# Nanobody interface edits against a *Bordetella trematum* methyltransferase domain-containing protein

The target was a methyltransferase domain-containing protein from *Bordetella trematum*.

Target sequence: MDIRPYVIIAERRARSDGRTGIAVDLGFGSGAVPIFLLQRGWQVTAVDVDAVAVDDLHARVPKDLRPLLTVLCADFRTLQLPVCKFINAGYVLQYVSPREFRKFWKNMTHLLEKTASLLGIFFGKDDLFANYHQYSTFFSQEIEELFRGWDVFFWEEYSGMGQRNPDRKWHFFTTCAQKLC

Starting nanobody, numbered sequentially along the chain: QVQLQESGGGLVQPGGSLRLSCAASGFTSDNYLMSWVRQAPGEGREWVSDIMSSNGSTFYADSVKGRFTIARDNVKNTLYLLMDSLKSDDTAVYYCARLDYSPDLDNTDVTEHWGQGTQVTVSS

Co-folded model of the target and the binder:
């Protein structure tokens, strides 16, 4: 299992000026995306709360790429992130509470360089997460407002039951966007 | 059974043009990335261009930007690469690649398919 295509195009868009730089992966889980970014020449800051995931990533990264990796066992919601050209916020945004979401979003997106790319997955109102008030879920219009002034170059909505876990109700939006200013 | 088949390669003079085709058959997914990737003798694979199925967005490597155009004919299930202003550095085997994915987060599998390649030679 490799890299989802929308990660690939977001990475390519982030380097469209001919340069890599610093990439941030929030909640990196299995480590597939950090390794992909390292192999493409990015300096990677990879963040996860799971100490096992952190140790596993350290062990799996080739020695010659390790100087490009900063891996942090930390809660991304309170962590000061570096200025960067790319953020993968795939499966993490729902964990920022609704009350705190706008401040978090403003702070995170201020860390993006001009013309940087962001990949985000936003859960919708029909998702299981919408049953719990501590998680952020969104109407599509709210997501559009978050990206006002950005070039949204990929947008995909999914609603349905899981293929592996048919009792898990999914509703989410995958968004790739480039910051214009 | 799924298949990607490239054609349209050949010998061309510097400054010339070629159109590569990649015929796709047997695919049923509507969610995919298609790409052109090239490999010169003794070199690693070099990404050339992408097109996303969902919105038709196109992307180009700096080395070909402004000279190459990727396009898709959904009726014929054919991907094209229009190559203009060819240089000797463009000499390579050109491969068509396709990555199929499910938008469902529960299924994170990506299936990769490659064609056999078509040779492009830009003579000096």
């Amino acid at each position: 299992m490799d890299i989802r295509p929308y990660v690939i195009i977001a990475e390519r868009r982030a380097r469209s000026d001919g340069r890599t730089g610093i990439a941030v992966d929030l909640g990196f889980g299995s480590g597939a995306v950090p390794i992909f970014l390292l192999q493409r020449g990015w300096q990677v800051t990879a963040v996860d709360v799971d100490a096992v995931a952190v140790d596993d990533l350290h062990a799996r990264v080739p020695k010659d790429l390790r100087p490009l990796l900063t891996v942090l066992c930390a809660d991304f919601r309170t962590l000061q992130l570096p200025v960067c050209k790319f953020i993968n916020a795939g499966y993490v945004l729902q964990y920022v509470s609704p009350r705190e979401f706008r401040k978090f979003w403003k702070n995170m997106t201020h860390l993006l360089e001009k013309t940087a790319s962001l990949l985000g997955i936003f859960f919708g109102k029909d998702d299981l997460f919408a049953n719990y008030h501590q998680y952020s879920t969104f109407f599509s219009q709210e997501i559009e407002e978050l990206f006002r002034g950005w070039d949204v170059f990929f947008w995909e909505e999914y609603s349905g039951m899981g293929q592996r876990n048919p009792d898990r109700k999914w509703h989410f939006f995958t968004t790739c966007a480039q910051k214009l200013c | 059974q799924v298949q990607l088949q490239e054609s349209g390669g050949g010998l061309v003079q510097p400054g010339g043009s070629l159109r590569l085709s990649c015929a796709a058959s047997g695919f049923t997914s509507d969610n995919y990335l298609m790409s052109w990737v090239r490999q010169a003798p003794g070199e690693g694979r070099e990404w050339v261009s992408d097109i996303m199925s969902s919105n038709g967005s196109t992307f180009y490597a700096d080395s070909v930007k402004g000279r190459f155009t990727i396009a898709r004919d959904n009726v014929k299930n054919t991907l094209y690469l229009l190559m203009d202003s060819l240089k000797s550095d463009d000499t390579a085997v050109y491969y068509c690649a396709r990555l199929d994915y499910s938008p469902d987060l529960d299924n994170t599998d990506v299936t990769e398919h490659w064609g056999q390649g078509t040779q492009v030679t830009v003579s000096s």

All structures and binding outcomes were predicted from modeled complexes, and none was measured.

## CDR3 and CDR2

The first candidate combined the binder edits Tyr101 to Phe and Leu105 to Trp, and its predicted affinity was lower. Phe101 lacked the hydroxyl for a hydrogen bond to target Glu156. Leu105 had occupied a hydrophobic pocket formed by target Tyr91, Ile121, Phe123, Trp170 and Phe172, whereas Trp105 gave up Ile121 and Phe123 and reached target Tyr158. Either edit could have been responsible. The starting nanobody remained the template, the best design so far, from which each candidate was made and against which it was judged.

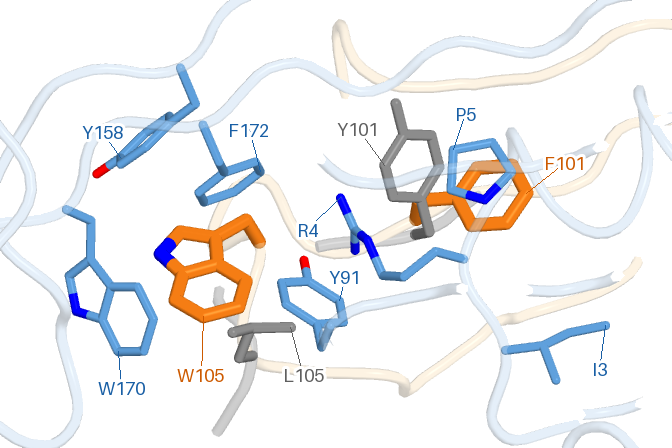
Leu105 to Trp and Tyr101 to Phe, with the old binder laid onto the new pose, showing old side chains in gray, new ones in orange, and target residues including Pro5, Tyr91 and Trp170 in blue. Throughout, dashed lines are the polar contacts of just the one model drawn; the description keeps to bonds found in a majority of the models.

Ser57 to Met with Tyr101 to Ala underperformed severely in silico. The complex could not be modeled reliably, leaving the new contacts unknown. In the template, Ser57 had hydrogen-bonded to the backbone of target Phe153, while Tyr101 had engaged target Pro5, Tyr6 and Glu156. Losing the hydroxyls and the ring plausibly weakened both sites.

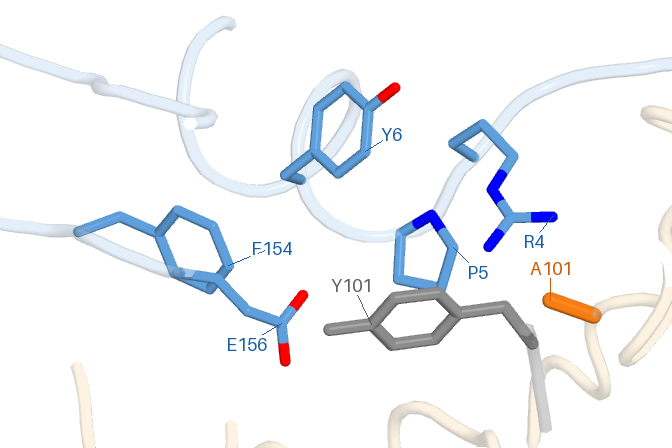
Tyr101 to Ala beside target Pro5, Tyr6 and Glu156.

With Asp50 to Trp and Ser102 to Gln, predicted affinity was far lower, and no dependable binding mode emerged. Binder Asp50 had formed a salt bridge with target Arg12, which a bulky, neutral indole cannot reproduce. Binder Ser102 had hydrogen-bonded to target Gln163 and, through its backbone, Arg4, so that edit may also have contributed.

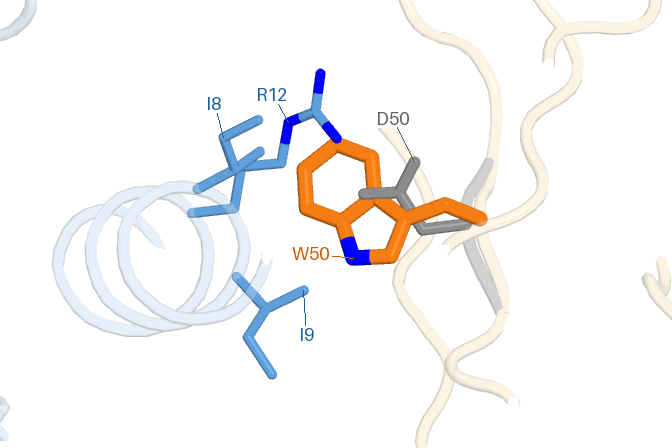
Asp50 to Trp, laid onto the earlier pose, near target Ile8, Ile9 and Arg12.

Asp104 to Trp with Leu105 to Tyr left predicted affinity about the same, and the template was kept. Trp104 lay along target Met161, Gly162 and Gln163, with a backbone hydrogen bond to Arg4. Tyr105 met the same target residues as Trp105 had, and binder Tyr101 lost its bond to target Glu156. The new contacts of Trp104 may have offset these changes, or the similar losses in the first candidate may not have been decisive.

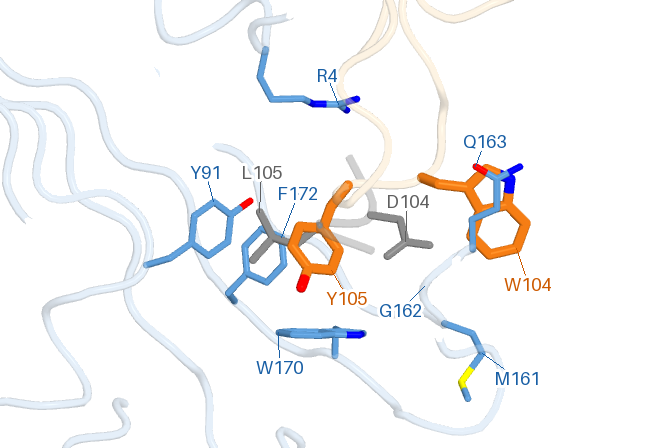
Leu105 to Tyr and Asp104 to Trp among target Tyr91, Met161, Gln163 and Trp170.

## CDR1 and the C-terminal half of CDR3

A candidate carrying Leu33 to His and Asn107 to Thr underperformed greatly in silico and could not be placed reliably on the target. Leu33 had rested against Pro5 and Ile8 of the target helix, a nonpolar patch that may suit histidine poorly. Threonine might also have disrupted the hydrogen bond from binder Asn107 to target Gln163.

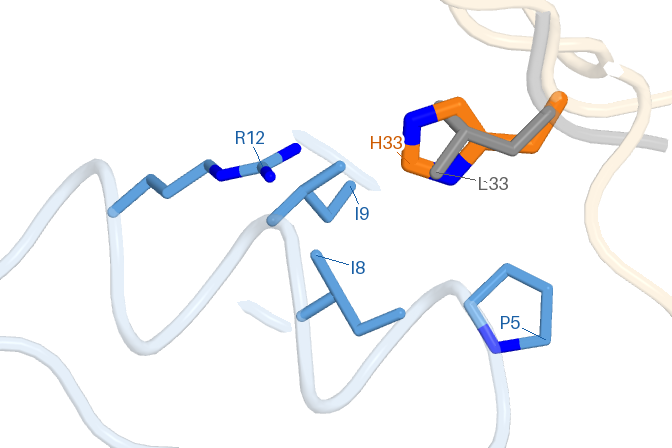
Leu33 to His, laid onto the earlier pose, facing target Pro5, Ile8 and Ile9.

Asn31 to Lys with Asn107 to Asp gave higher predicted affinity, and both edits entered the template. Lys31 replaced a hydrogen bond to target Glu156 with a salt bridge. Asp107 kept the backbone hydrogen bond to target Arg4 and lost contact with Gln163, while bringing a negative charge near target Arg164. Better charge pairing is a reasonable explanation, although neither edit was tested alone.

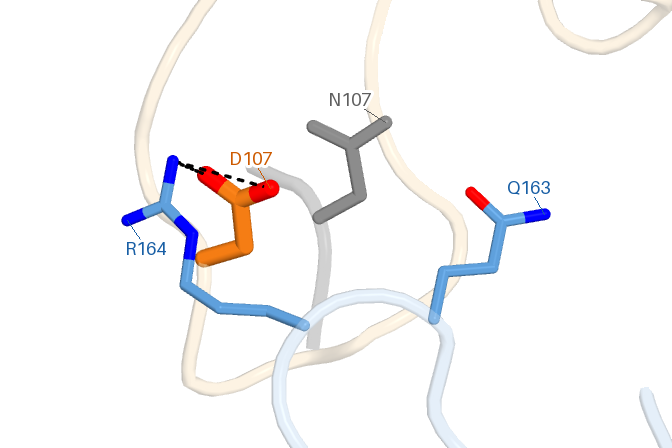
Asn107 to Asp near target Gln163 and Arg164.

Predicted affinity was lower for Ser102 to Thr with Val110 to Ile. Thr102 preserved the backbone hydrogen bond to target Arg4, and Ile110 added target Ile3 to the existing contacts with Asp2 and Arg4. Binder Asp104 no longer lay against target Gln163, but other contacts formed, so the model offered no clear cause.

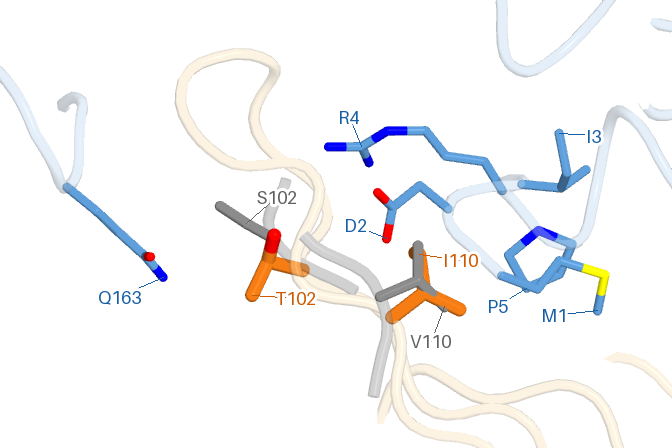
Val110 to Ile and Ser102 to Thr with target Asp2, Ile3, Arg4 and Gln163.

Val110 to Trp alone underperformed by a wide margin in silico. Like isoleucine, tryptophan touched target Asp2, Ile3 and Arg4. In CDR2, however, Ser54 lost its hydrogen bond to target Glu156, and Asn55 its bond to the backbone of target Trp155. Bulk at one edge of the interface may have shifted the binder enough to loosen another.

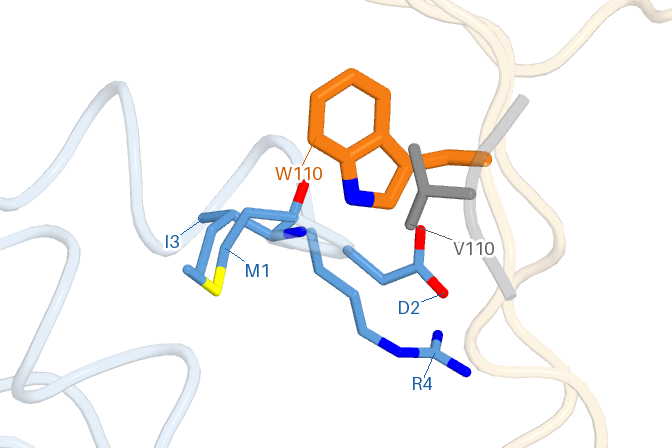
Val110 to Trp beside target Met1, Asp2, Ile3 and Arg4.

## The CDR3 tip and residues near the target helix

Pro103 to Arg made little difference to predicted affinity and was not carried forward. Arginine contacted target Tyr158 as proline had, suggesting that this site did not depend on the proline ring.

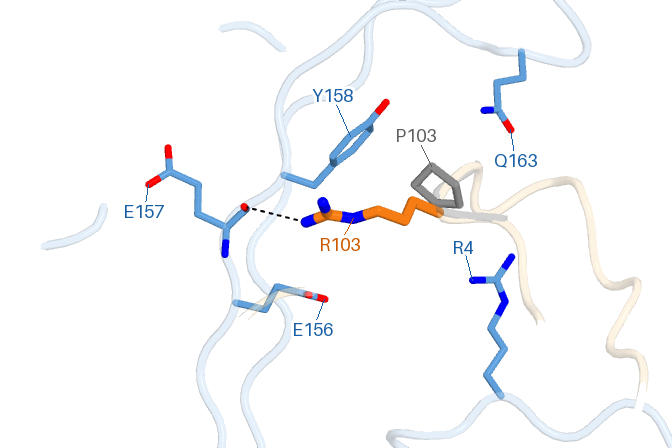
Pro103 to Arg near target Glu156, Glu157 and Tyr158.

Asp104 to Thr lowered predicted affinity. In the template, Asp104 had nestled against target Gly162, Gln163 and Trp170, hydrogen-bonding to Trp170 and to the backbone of Gln163 and Arg164. Threonine kept only the backbone bond to target Arg4 and leaned on Tyr158 instead. Since Trp104 had stayed against the Gly162–Gln163 loop in a tolerated double edit, engaging that target loop may matter more than the charge itself.

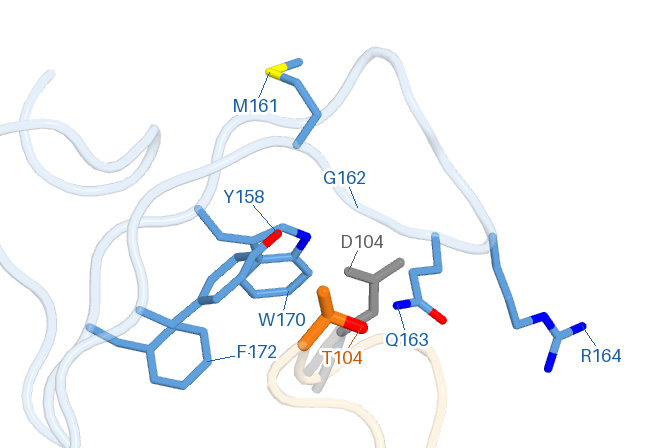
Asp104 to Thr with target Tyr158, Gly162, Gln163, Arg164 and Trp170.

Leu33 to Pro with Thr108 to Leu had much lower predicted affinity, and the binding geometry was uncertain. Leu33 had contacted target Pro5, whereas Thr108 had only grazed target Asp2. Proline restricts the backbone and removes an amide hydrogen, so it may have distorted CDR1, although a cost from Leu108 could not be excluded.

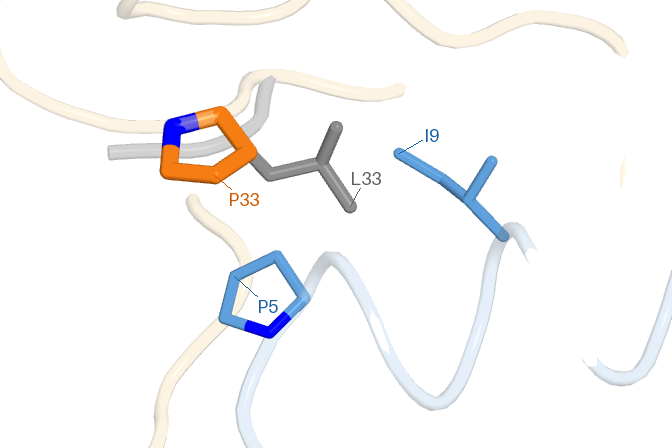
Leu33 to Pro, laid onto the earlier pose, opposite target Pro5 and Ile9.

The candidate with Ser54 to Asp and Tyr101 to His strongly underperformed in silico and yielded no trustworthy complex. Both original residues had hydrogen-bonded to target Glu156. Asp54 would be expected to repel that carboxylate, and the shorter histidine might not span target Pro5 and Glu156 as tyrosine had.

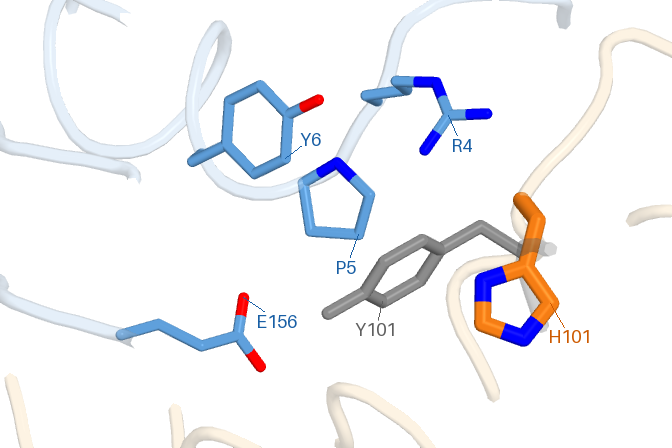
Tyr101 to His, laid onto the earlier pose, near target Pro5, Tyr6 and Glu156.

For Leu105 to Thr, predicted affinity was far lower. Leucine had reached across the target's hydrophobic pocket, but threonine only brushed target Arg4 and Tyr91. The neighboring binder residues Asp104 and Asp106 also ceased to press against target Trp170. This single edit suggested that the pocket needs more nonpolar bulk than a small, polar side chain provides.

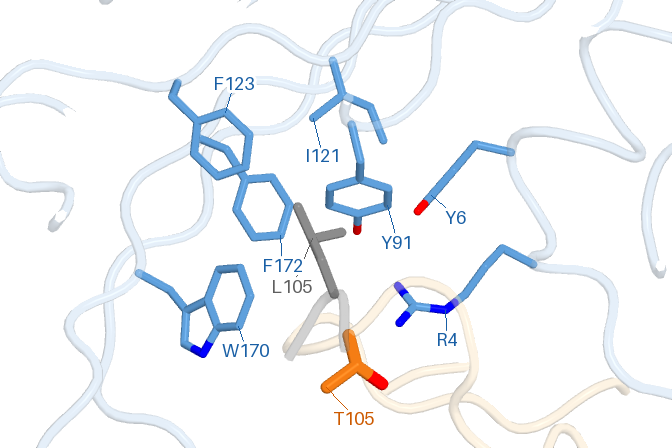
Leu105 to Thr among target Tyr91, Ile121, Phe123, Trp170 and Phe172.

Leu99 to Met, at the start of CDR3, underperformed in silico. Leucine had only skimmed target Pro5 and Ile8, and methionine made fuller contact with Ile8. Meanwhile, CDR2 exchanged its hydrogen bonds to target Glu156 and Trp155 for bonds to the Phe153 backbone. The same losses had accompanied Val110 to Trp, suggesting that a local gain could be outweighed by rearrangement elsewhere.

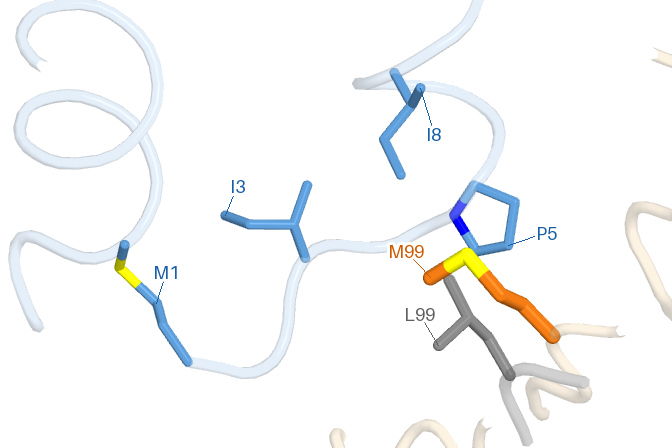
Leu99 to Met near target Ile3, Pro5 and Ile8.

## The target strand around Glu156 and the loop at Arg164

Ser54 to Leu with Asn55 to Ile sharply lowered predicted affinity, and the model did not settle on a reliable placement. Ser54 had hydrogen-bonded to target Glu156, while Asn55 had touched target Phe154 and bonded to the Trp155 backbone. Aliphatic side chains cannot supply such bonds, which probably made them a poor match for this strand.

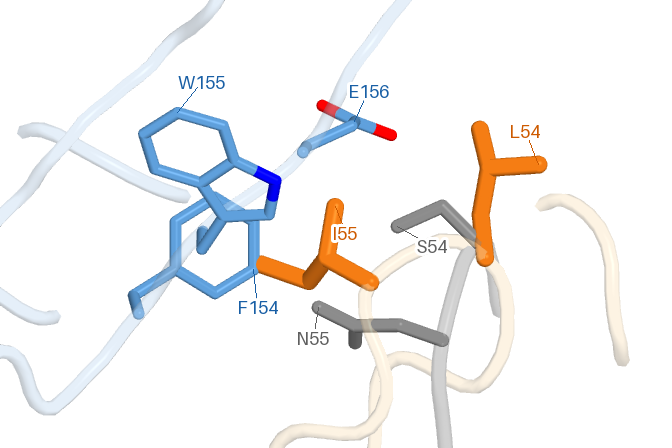
Asn55 to Ile and Ser54 to Leu, laid onto the earlier pose, along target Phe154, Trp155 and Glu156.

The reversion Lys31 to Asn, paired with Asp107 to Pro, underperformed the template in silico. The salt bridge to target Glu156 disappeared, and Asn31 found no stable partner. Pro107 made a backbone hydrogen bond to target Arg164 in place of Arg4. The result was consistent with a benefit from the charged residues, but did not separate them or rule out strain from proline.

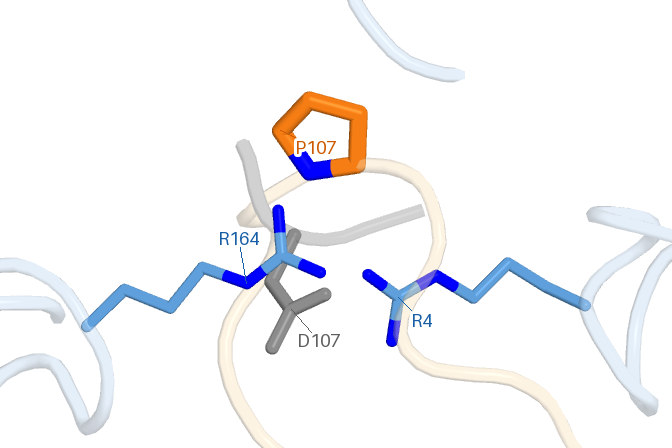
Asp107 to Pro with target Arg4 and Arg164.

Met52 to Phe outperformed the template in silico and was retained. This CDR2 position faced target Pro5 and Ile9 on the helix and Phe154 on the strand. Phenylalanine kept those contacts and added target Tyr6, while binder Pro103 gained contact with target Gln163. A rigid aromatic ring probably filled this nonpolar site better than the flexible methionine.

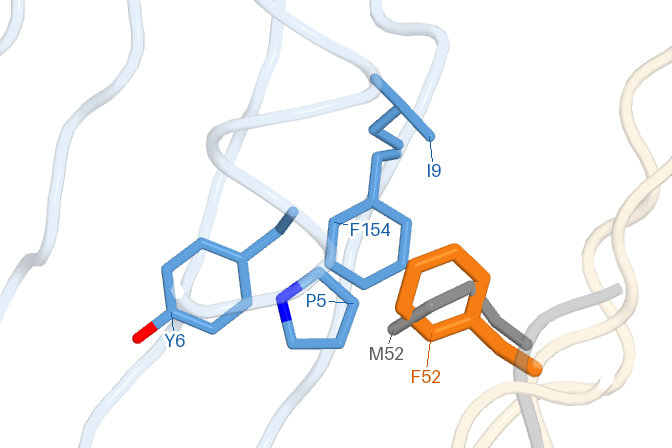
Met52 to Phe among target Pro5, Tyr6, Ile9 and Phe154.

## The interface as a whole

The best design carried Asn31 to Lys, Met52 to Phe and Asn107 to Asp. Its predicted affinity was far higher than that of the starting nanobody, and its interface was modeled with confidence.

Final sequence: QVQLQESGGGLVQPGGSLRLSCAASGFTSDKYLMSWVRQAPGEGREWVSDIFSSNGSTFYADSVKGRFTIARDNVKNTLYLLMDSLKSDDTAVYYCARLDYSPDLDDTDVTEHWGQGTQVTVSS

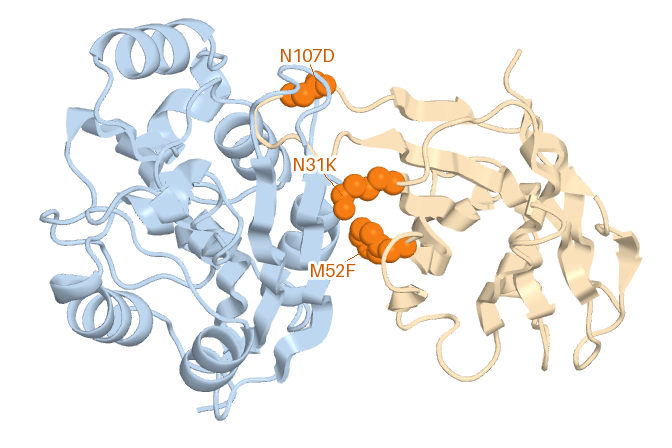
The final complex, with the target in pale blue, the binder in pale orange and the side chains that differ from the start as orange spheres.

The predictions favored a binder with hydrophobic anchors at positions 105 and 52: leucine in the pocket lined by target Tyr91, Phe123 and Trp170, and phenylalanine between the target helix and Phe154. Single edits supported both, as well as aspartate over threonine at binder position 104, against the target loop around Gln163.

Around these anchors, the favored design matched polar groups and charges, although that evidence came from paired edits and modeled contacts. Binder Lys31, Ser54 and Tyr101 converged on target Glu156, and binder Asn55 bonded to the adjacent strand backbone. Binder Asp50 and Asp107 formed salt bridges with target Arg12 and Arg164, respectively, while binder Leu33 covered target Pro5.

Binder position 103 tolerated arginine. The predictions disfavored a small polar residue at 105, extra bulk at 110 and methionine at 99, along with paired edits that replaced Leu33, Asp50, Ser54, Asn55 or Tyr101. Overall, they favored filling the target's hydrophobic sites while preserving the surrounding hydrogen bonds and salt bridges.